# Side-chain swaps in a minibinder against a HigB family toxin

The target is a bacterial HigB family toxin of a type II toxin-antitoxin system.

Target sequence: MHVITRRKLNEFAQIHITAKGPLDAWFKIVSRVAFHNLMEIRAIFPATDDVRGLCVFNIGGNKFRLVTKVEYRWQKVFIMAVMTHEEYDRDTWKPKRQKK

Starting binder sequence: SEIAMKQFMVKSLQEDIPENYEDMVDKIKASGGKGKVTRKELTKLAEIKISNIKTIIELLKELKILNQ

The predicted pose of the binder on its target:
């Protein structure tokens, strides 16, 4: 799948050096595999969650969270945010529910 | 929201620089501006850009429908 954009991963890795190896490994796999659903993603990344239509990956054991929008129809993965697990647990990153 | 997500995707696609473009730029800089870009590298760059443009067009059509 095509990752949009690797720049966000590289910028995060400049601040959090321990994320570089895991993010590069994630990028290599995702760039070379055509995923068609969450089950196929979980076959390679077992701890991946679906949170309000976003795919959340565990990076570097459990240190980091990679929040993505996966568009299977276009075979594209949009990087929404990369954060520490502490930042993720604060829930400020979640999409707000659309008010009726 | 659905509208906000699609707007984010359009912006992200517009900002996308294909990875092979950066590799080509790095080769040229490392060679002092005398680096060669292969036809295969240019073709891949063009394919990625065309794919992104096609996706943007679809997103803009969907946004037009949602804003009616």
């Amino acid at each position: 799948m095509h990752v949009i954009t690797r720049r966000k991963l590289n910028e995060f890795a400049q601040i959090h050096i321990t994320a570089k190896g895991p993010l590069d490994a994630w990028f290599k796999i995702v760039s070379r595999v055509a995923f068609h659903n969450l089950m196929e993603i979980r076959a390679i990344f077992p701890a991946t969650d679906d949170v309000r239509g976003l795919c959340v990956f565990n990076i570097g054991g459990n240190k980091f969270r990679l929040v993505t929008k996966v568009e299977y129809r276009w075979q594209k993965v949009f990087i929404m945010a990369v954060m520490t697990h502490e930042e993720y647990d604060r829930d400020t990153w979640k999409p707000k529910r659309q008010k009726k | 929201s659905e509208i906000a997500m699609k707007q984010f995707m359009v912006k992200s696609l517009q900002e996308d620089i294909p990875e092979n473009y950066e590799d080509m730029v790095d080769k040229i800089k490392a060679s002092g501006g005398k680096g060669k870009v292969t036809r295969k590298e240019l073709t891949k760059l063009a394919e990625i850009k065309i794919s992104n443009i096609k996706t943007i067009i679809e997103l803009l059509k969907e946004l037009k429908i949602l804003n009616q």

Every structure and every effect on binding described here comes from computation rather than experiment.

## The first helix and the target's N-terminal segment

The first trial puts isoleucine in place of Asp16 and aspartate in place of Glu19 in the binder's first helix, and the variant is predicted to bind far more weakly. Originally, Asp16 rests against the target's Ile4 and Thr5, while Glu19 meets its Phe27 and forms a salt bridge with its Arg6. The variant cannot be placed reliably, so its contacts are unknown.

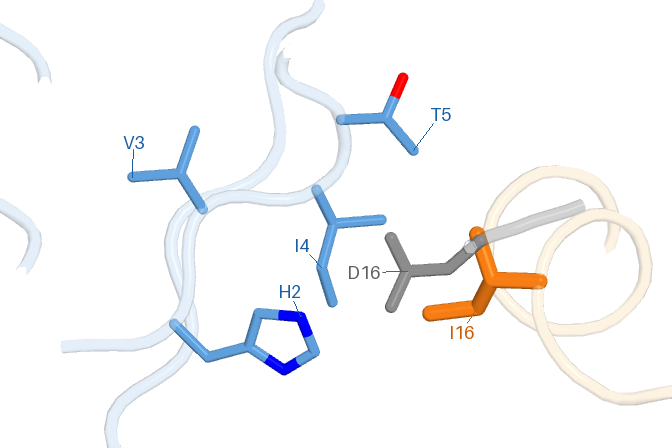
Isoleucine in place of Asp16 near target His2, Val3, Ile4 and Thr5, with the old side chain gray, the new one orange and target residues blue. Dashes in these pictures mark polar contacts in a single prediction; the description keeps to bonds found in a majority of the models.

With lysine in place of Met5 and asparagine in place of Asp16, the binder is again predicted to bind far more weakly. No dependable complex emerges. Met5 normally lies against the target's Lys69 and Met80, where a positive charge may be unwelcome, although both trials also remove Asp16.

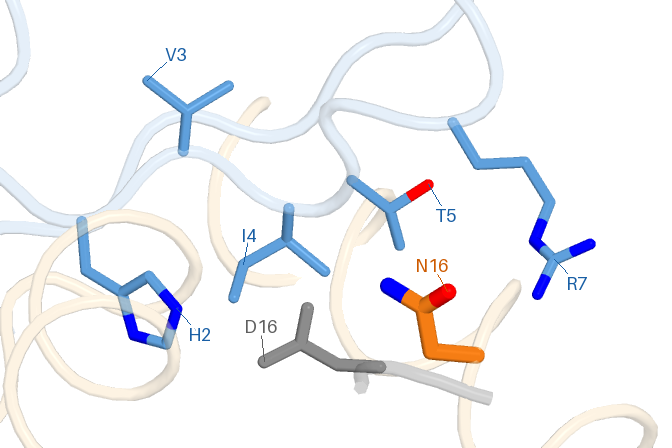
Asparagine in place of Asp16, overlaid on the earlier pose, near target His2, Val3, Ile4, Thr5 and Arg7.

Glutamine in place of Glu19, with alanine in place of Lys49, gives a design predicted to bind more tightly. Gln19 hydrogen-bonds to the target's Thr5 and lies against its Arg7, which gains a salt bridge to binder Glu22. Position 49 makes no lasting contact, so Gln19 is the likelier contributor, but neither swap is tested alone. This design becomes the parent sequence, on which further swaps are made.

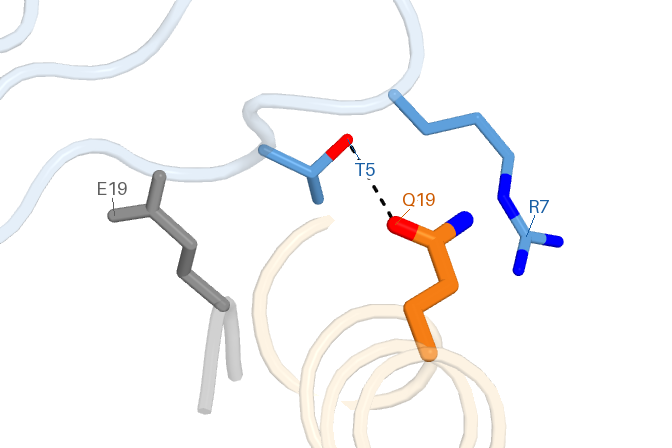
Glutamine in place of Glu19 near target Thr5 and Arg7, with the old binder overlaid on the new pose.

## The second helix against the target's His2, Trp74 and Lys76

A variant with aspartate in place of Ile48 is predicted to bind more tightly. Whereas isoleucine has no stable partner, aspartate settles against the target's His2, and a carboxylate plausibly suits that polar ring. Asp48 joins the parent sequence.

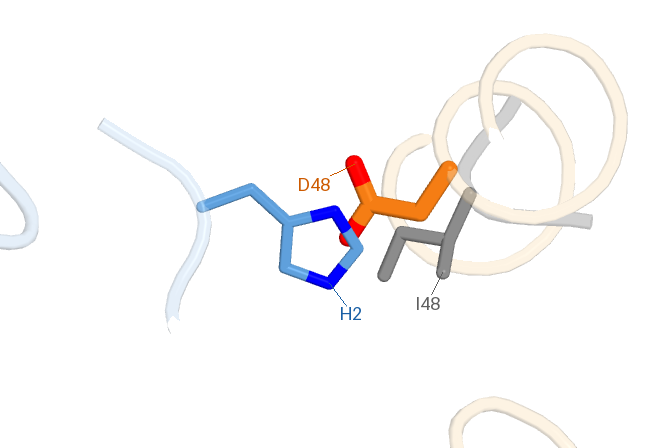
Aspartate in place of Ile48 beside target His2.

The next trial combines glutamate in place of Lys6 with lysine in place of Glu58, and the result is predicted to bind far more weakly. The first-helix swap removes a like charge near the target's Arg73, and binder Met9 gains contact with target Trp74. Lys58 still touches Trp74, however, without Glu58's hydrogen bond, a loss that may outweigh any electrostatic relief.

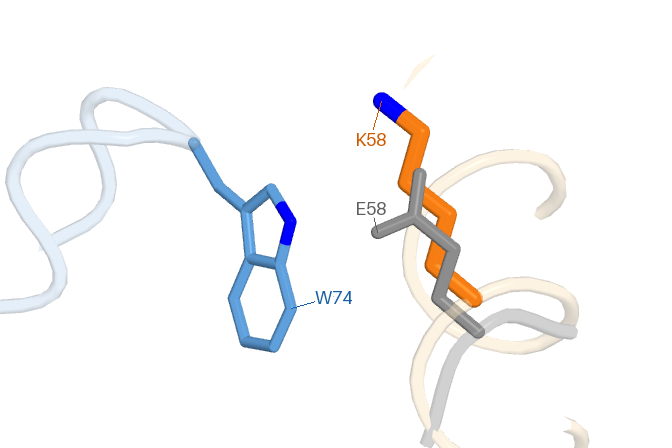
Lysine in place of Glu58 beside target Trp74.

Given glutamine in place of Asp23 and tyrosine in place of Glu58, the binder is predicted to bind more weakly. On the first helix, Asp23's salt bridge with target Arg7 gives way to glancing contact with target Arg6 and Asn10. Tyr58 lies against target Trp74 but forms no hydrogen bond. Either loss could be responsible.

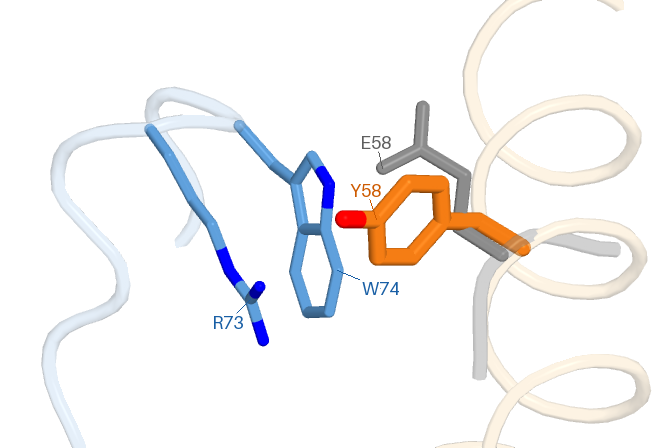
Tyrosine in place of Glu58 near target Arg73 and Trp74.

Tyrosine in place of Lys6 and tryptophan in place of Ser51 yield a variant predicted to bind far more weakly. Tyr6 gains a hydrogen bond to target Arg73, but Ser51's bond to target Lys76 disappears, and the bulky indole only grazes that lysine and target His2. Binder Glu58 also loses its bond to target Trp74, suggesting that the second helix sits less well.

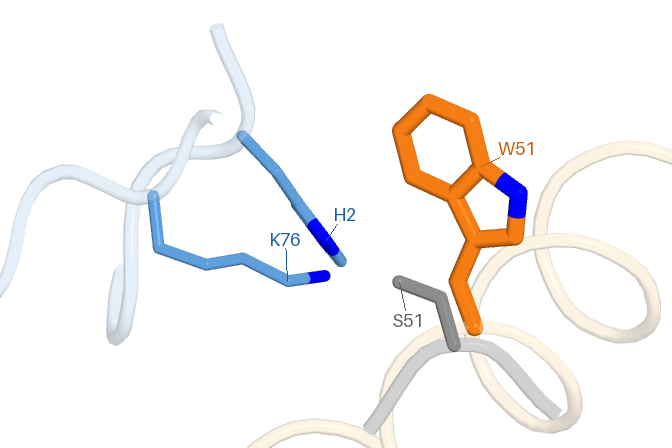
Tryptophan in place of Ser51 near target His2 and Lys76.

With aspartate in place of Thr55, the design is predicted to bind more weakly. Threonine nestles against the target's Trp74 and Lys76. Aspartate adds a hydrogen bond to the former and a salt bridge to the latter, yet binder Asn52 loses its own bond to Lys76. The new interactions apparently fail to repay that loss and the cost of stripping water from a charge.

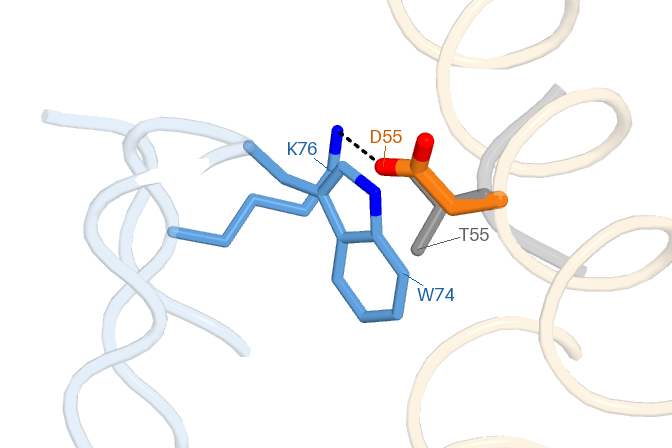
Aspartate in place of Thr55 beside target Trp74 and Lys76.

## Both helices along the target's strands

A binder carrying arginine in place of Asp16 and tyrosine in place of Gln19 is predicted to bind far more weakly. Arg16 touches target Thr5 but gives up the parent sequence's hydrogen bond to target His2 and contact with target Ile4. Tyr19 loses the bond to Thr5 and only brushes target Arg7, whose salt bridges to binder Glu22 and Asp23 are replaced by one to Glu15. The larger side chains seem to disrupt a cooperative polar network.

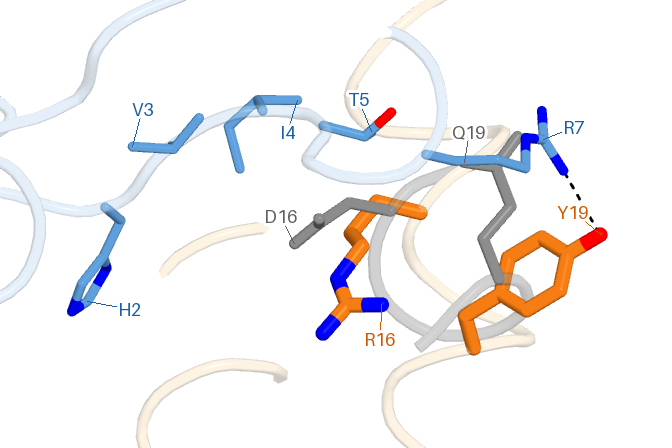
Arginine in place of Asp16 and tyrosine in place of Gln19 near target His2, Val3, Ile4, Thr5 and Arg7.

Asparagine in place of Ile57 leaves predicted binding essentially unchanged. Neither side chain engages the target steadily from this second-helix position, and the swap is not retained.

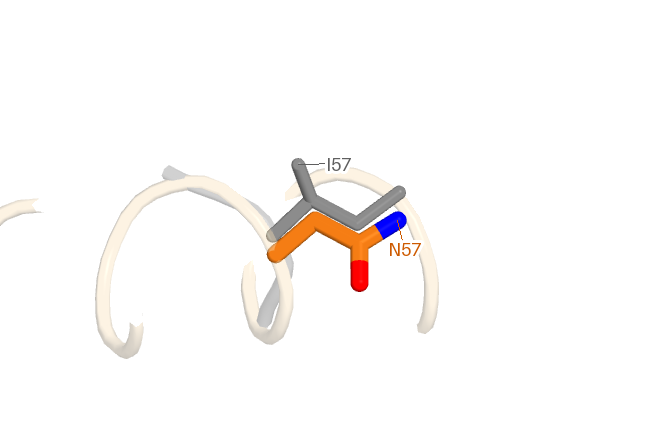
Asparagine in place of Ile57, with no target residue near enough to draw.

When the second helix has glutamate in place of Ser51 and isoleucine in place of Asn52, the design is predicted to bind more weakly. Both original residues hydrogen-bond to target Lys76. Glu51 offers a salt bridge instead, while Ile52 scarcely reaches that lysine or target Ile4. As with Asp55, added charge does not appear to replace the neutral hydrogen bonding.

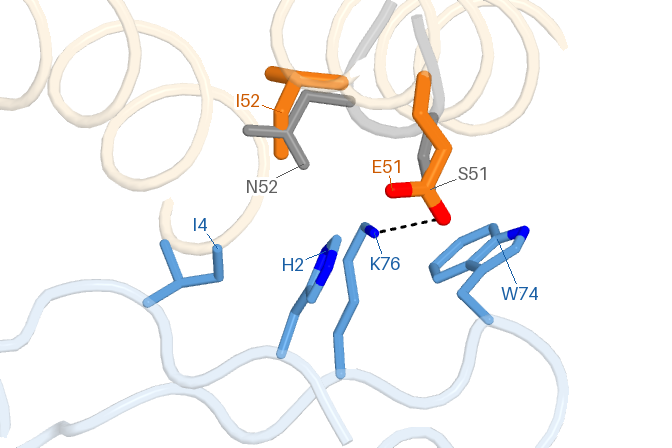
Glutamate in place of Ser51 and isoleucine in place of Asn52 near target His2, Ile4, Trp74 and Lys76.

Isoleucine in place of Leu13, together with methionine in place of Glu58, produces a binder predicted to bind far more weakly. From the first helix, Leu13 spans the target's Ile4, Lys76 and Phe78, whereas isoleucine, branching nearer the backbone, reaches only Phe78. Met58 keeps contact with target Trp74 but not the hydrogen bond. Both shape and polarity may contribute.

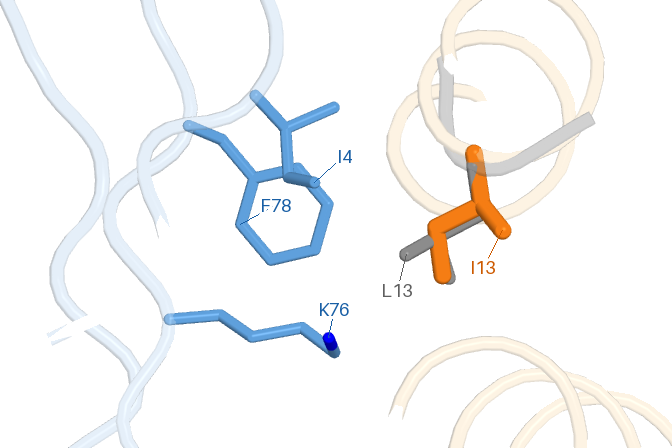
Isoleucine in place of Leu13 near target Ile4, Lys76 and Phe78.

## The margins of the interface

With isoleucine in place of Pro18 and phenylalanine in place of Tyr21, the binder is predicted to bind more tightly. Neither position holds a target contact before or after, although binder Asp16 regains the contact with target Thr5 that it lost when Asp48 arrived. Removing proline may regularize the first helix, but this is an inference, and the swaps are not separated. Both enter the parent sequence.

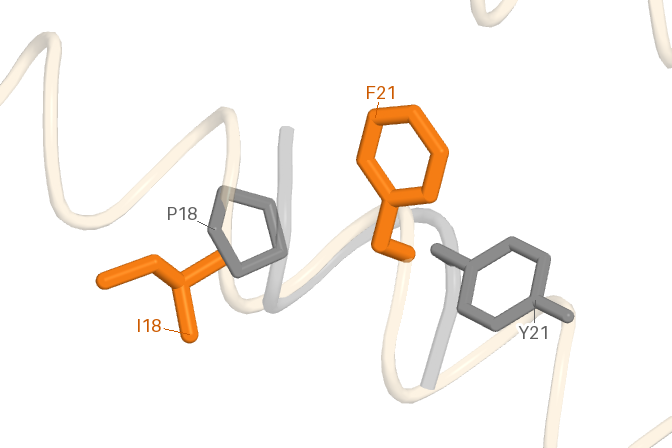
Isoleucine in place of Pro18 and phenylalanine in place of Tyr21, with no target residue near enough to draw.

A design with lysine in place of Glu47 is predicted to bind about as tightly as the parent sequence. This second-helix position has no lasting target partner with either charge, and Glu47 stays.

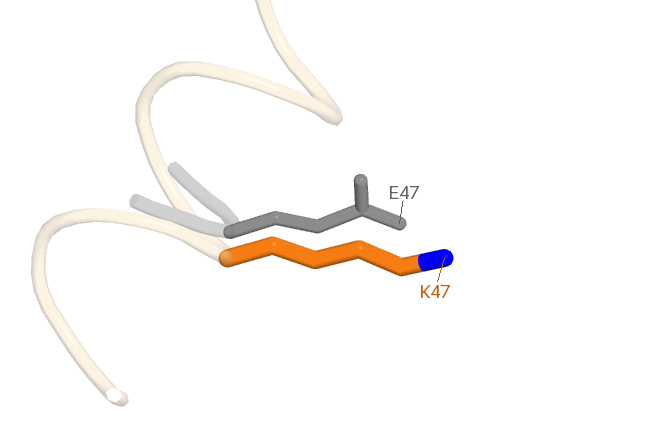
Lysine in place of Glu47, with no target residue near enough to draw.

## The first helix from the target's Met80 to its Arg7

Alanine in place of Met5 and arginine in place of Gln19 give a variant predicted to bind more weakly. Alanine loses methionine's contacts with target Lys69 and Met80, and binder Ser12 parts from target Phe78. Arg19 drops the hydrogen bond to target Thr5 and brings positive charge beside target Arg7, which loses its salt bridges to binder Glu22 and Asp23. Lost packing and repulsion are both plausible causes.

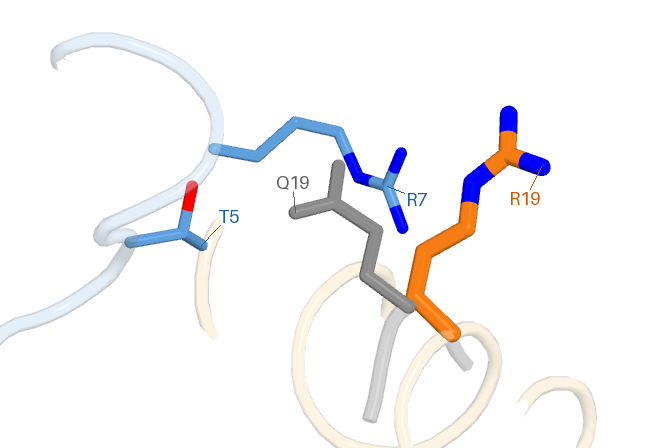
Arginine in place of Gln19 near target Thr5 and Arg7.

With histidine in place of Ser12 and glutamate in place of Gln19, predicted binding is about the same. His12 trades contact with target Phe78 for a hydrogen bond to target Lys8. Glu19 reproduces glutamine's contacts with target Thr5 and Arg7, suggesting that this position need not be neutral. Neither swap is kept.

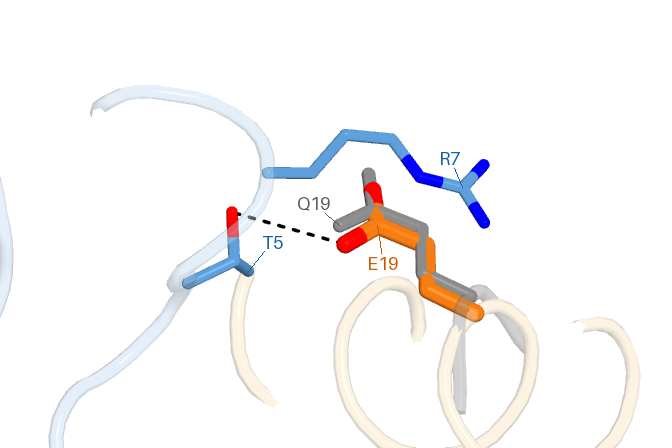
Glutamate in place of Gln19 near target Thr5 and Arg7.

## The interface as a whole

The best design carries Ile18, Gln19, Phe21, Asp48 and Ala49, and is predicted to bind far more tightly than the starting binder.

Final binder sequence: SEIAMKQFMVKSLQEDIIQNFEDMVDKIKASGGKGKVTRKELTKLAEDAISNIKTIIELLKELKILNQ

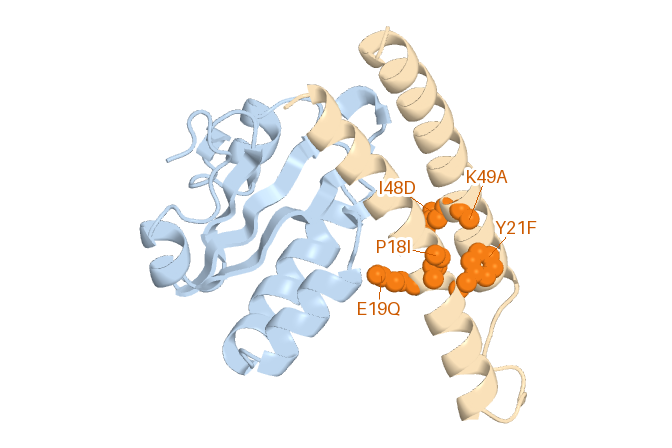
The final complex, with the target pale blue, the binder pale orange and side chains that differ from the start as orange spheres.

On the binder's first helix, the predictions favor a hydrophobic stripe of Met5, Phe8, Met9 and Leu13 across the target's strands around Ile4, Phe78 and Met80. Polar residues follow: Asp16 for target His2, glutamine or perhaps glutamate at 19 for target Thr5, and acids at 22 and 23 for target Arg7. Ile18 and Phe21 are favored as a pair, apparently indirectly.

On the second helix, they favor Asp48 beside target His2 and the small, neutral Ser51, Asn52 and Thr55 around target Lys76. Glu58 supplies a hydrogen-bond acceptor for target Trp74, while the untested Leu59 and Glu62 meet that tryptophan and target Arg73, respectively.

The predictions disfavor disturbing Met5, Leu13, Asp16 or Glu58, placing bulk or positive charge at 19, and surrounding target Lys76 with acids or large side chains. Most of these cautions rest on paired swaps, so they are firmer for the combinations than for any single position.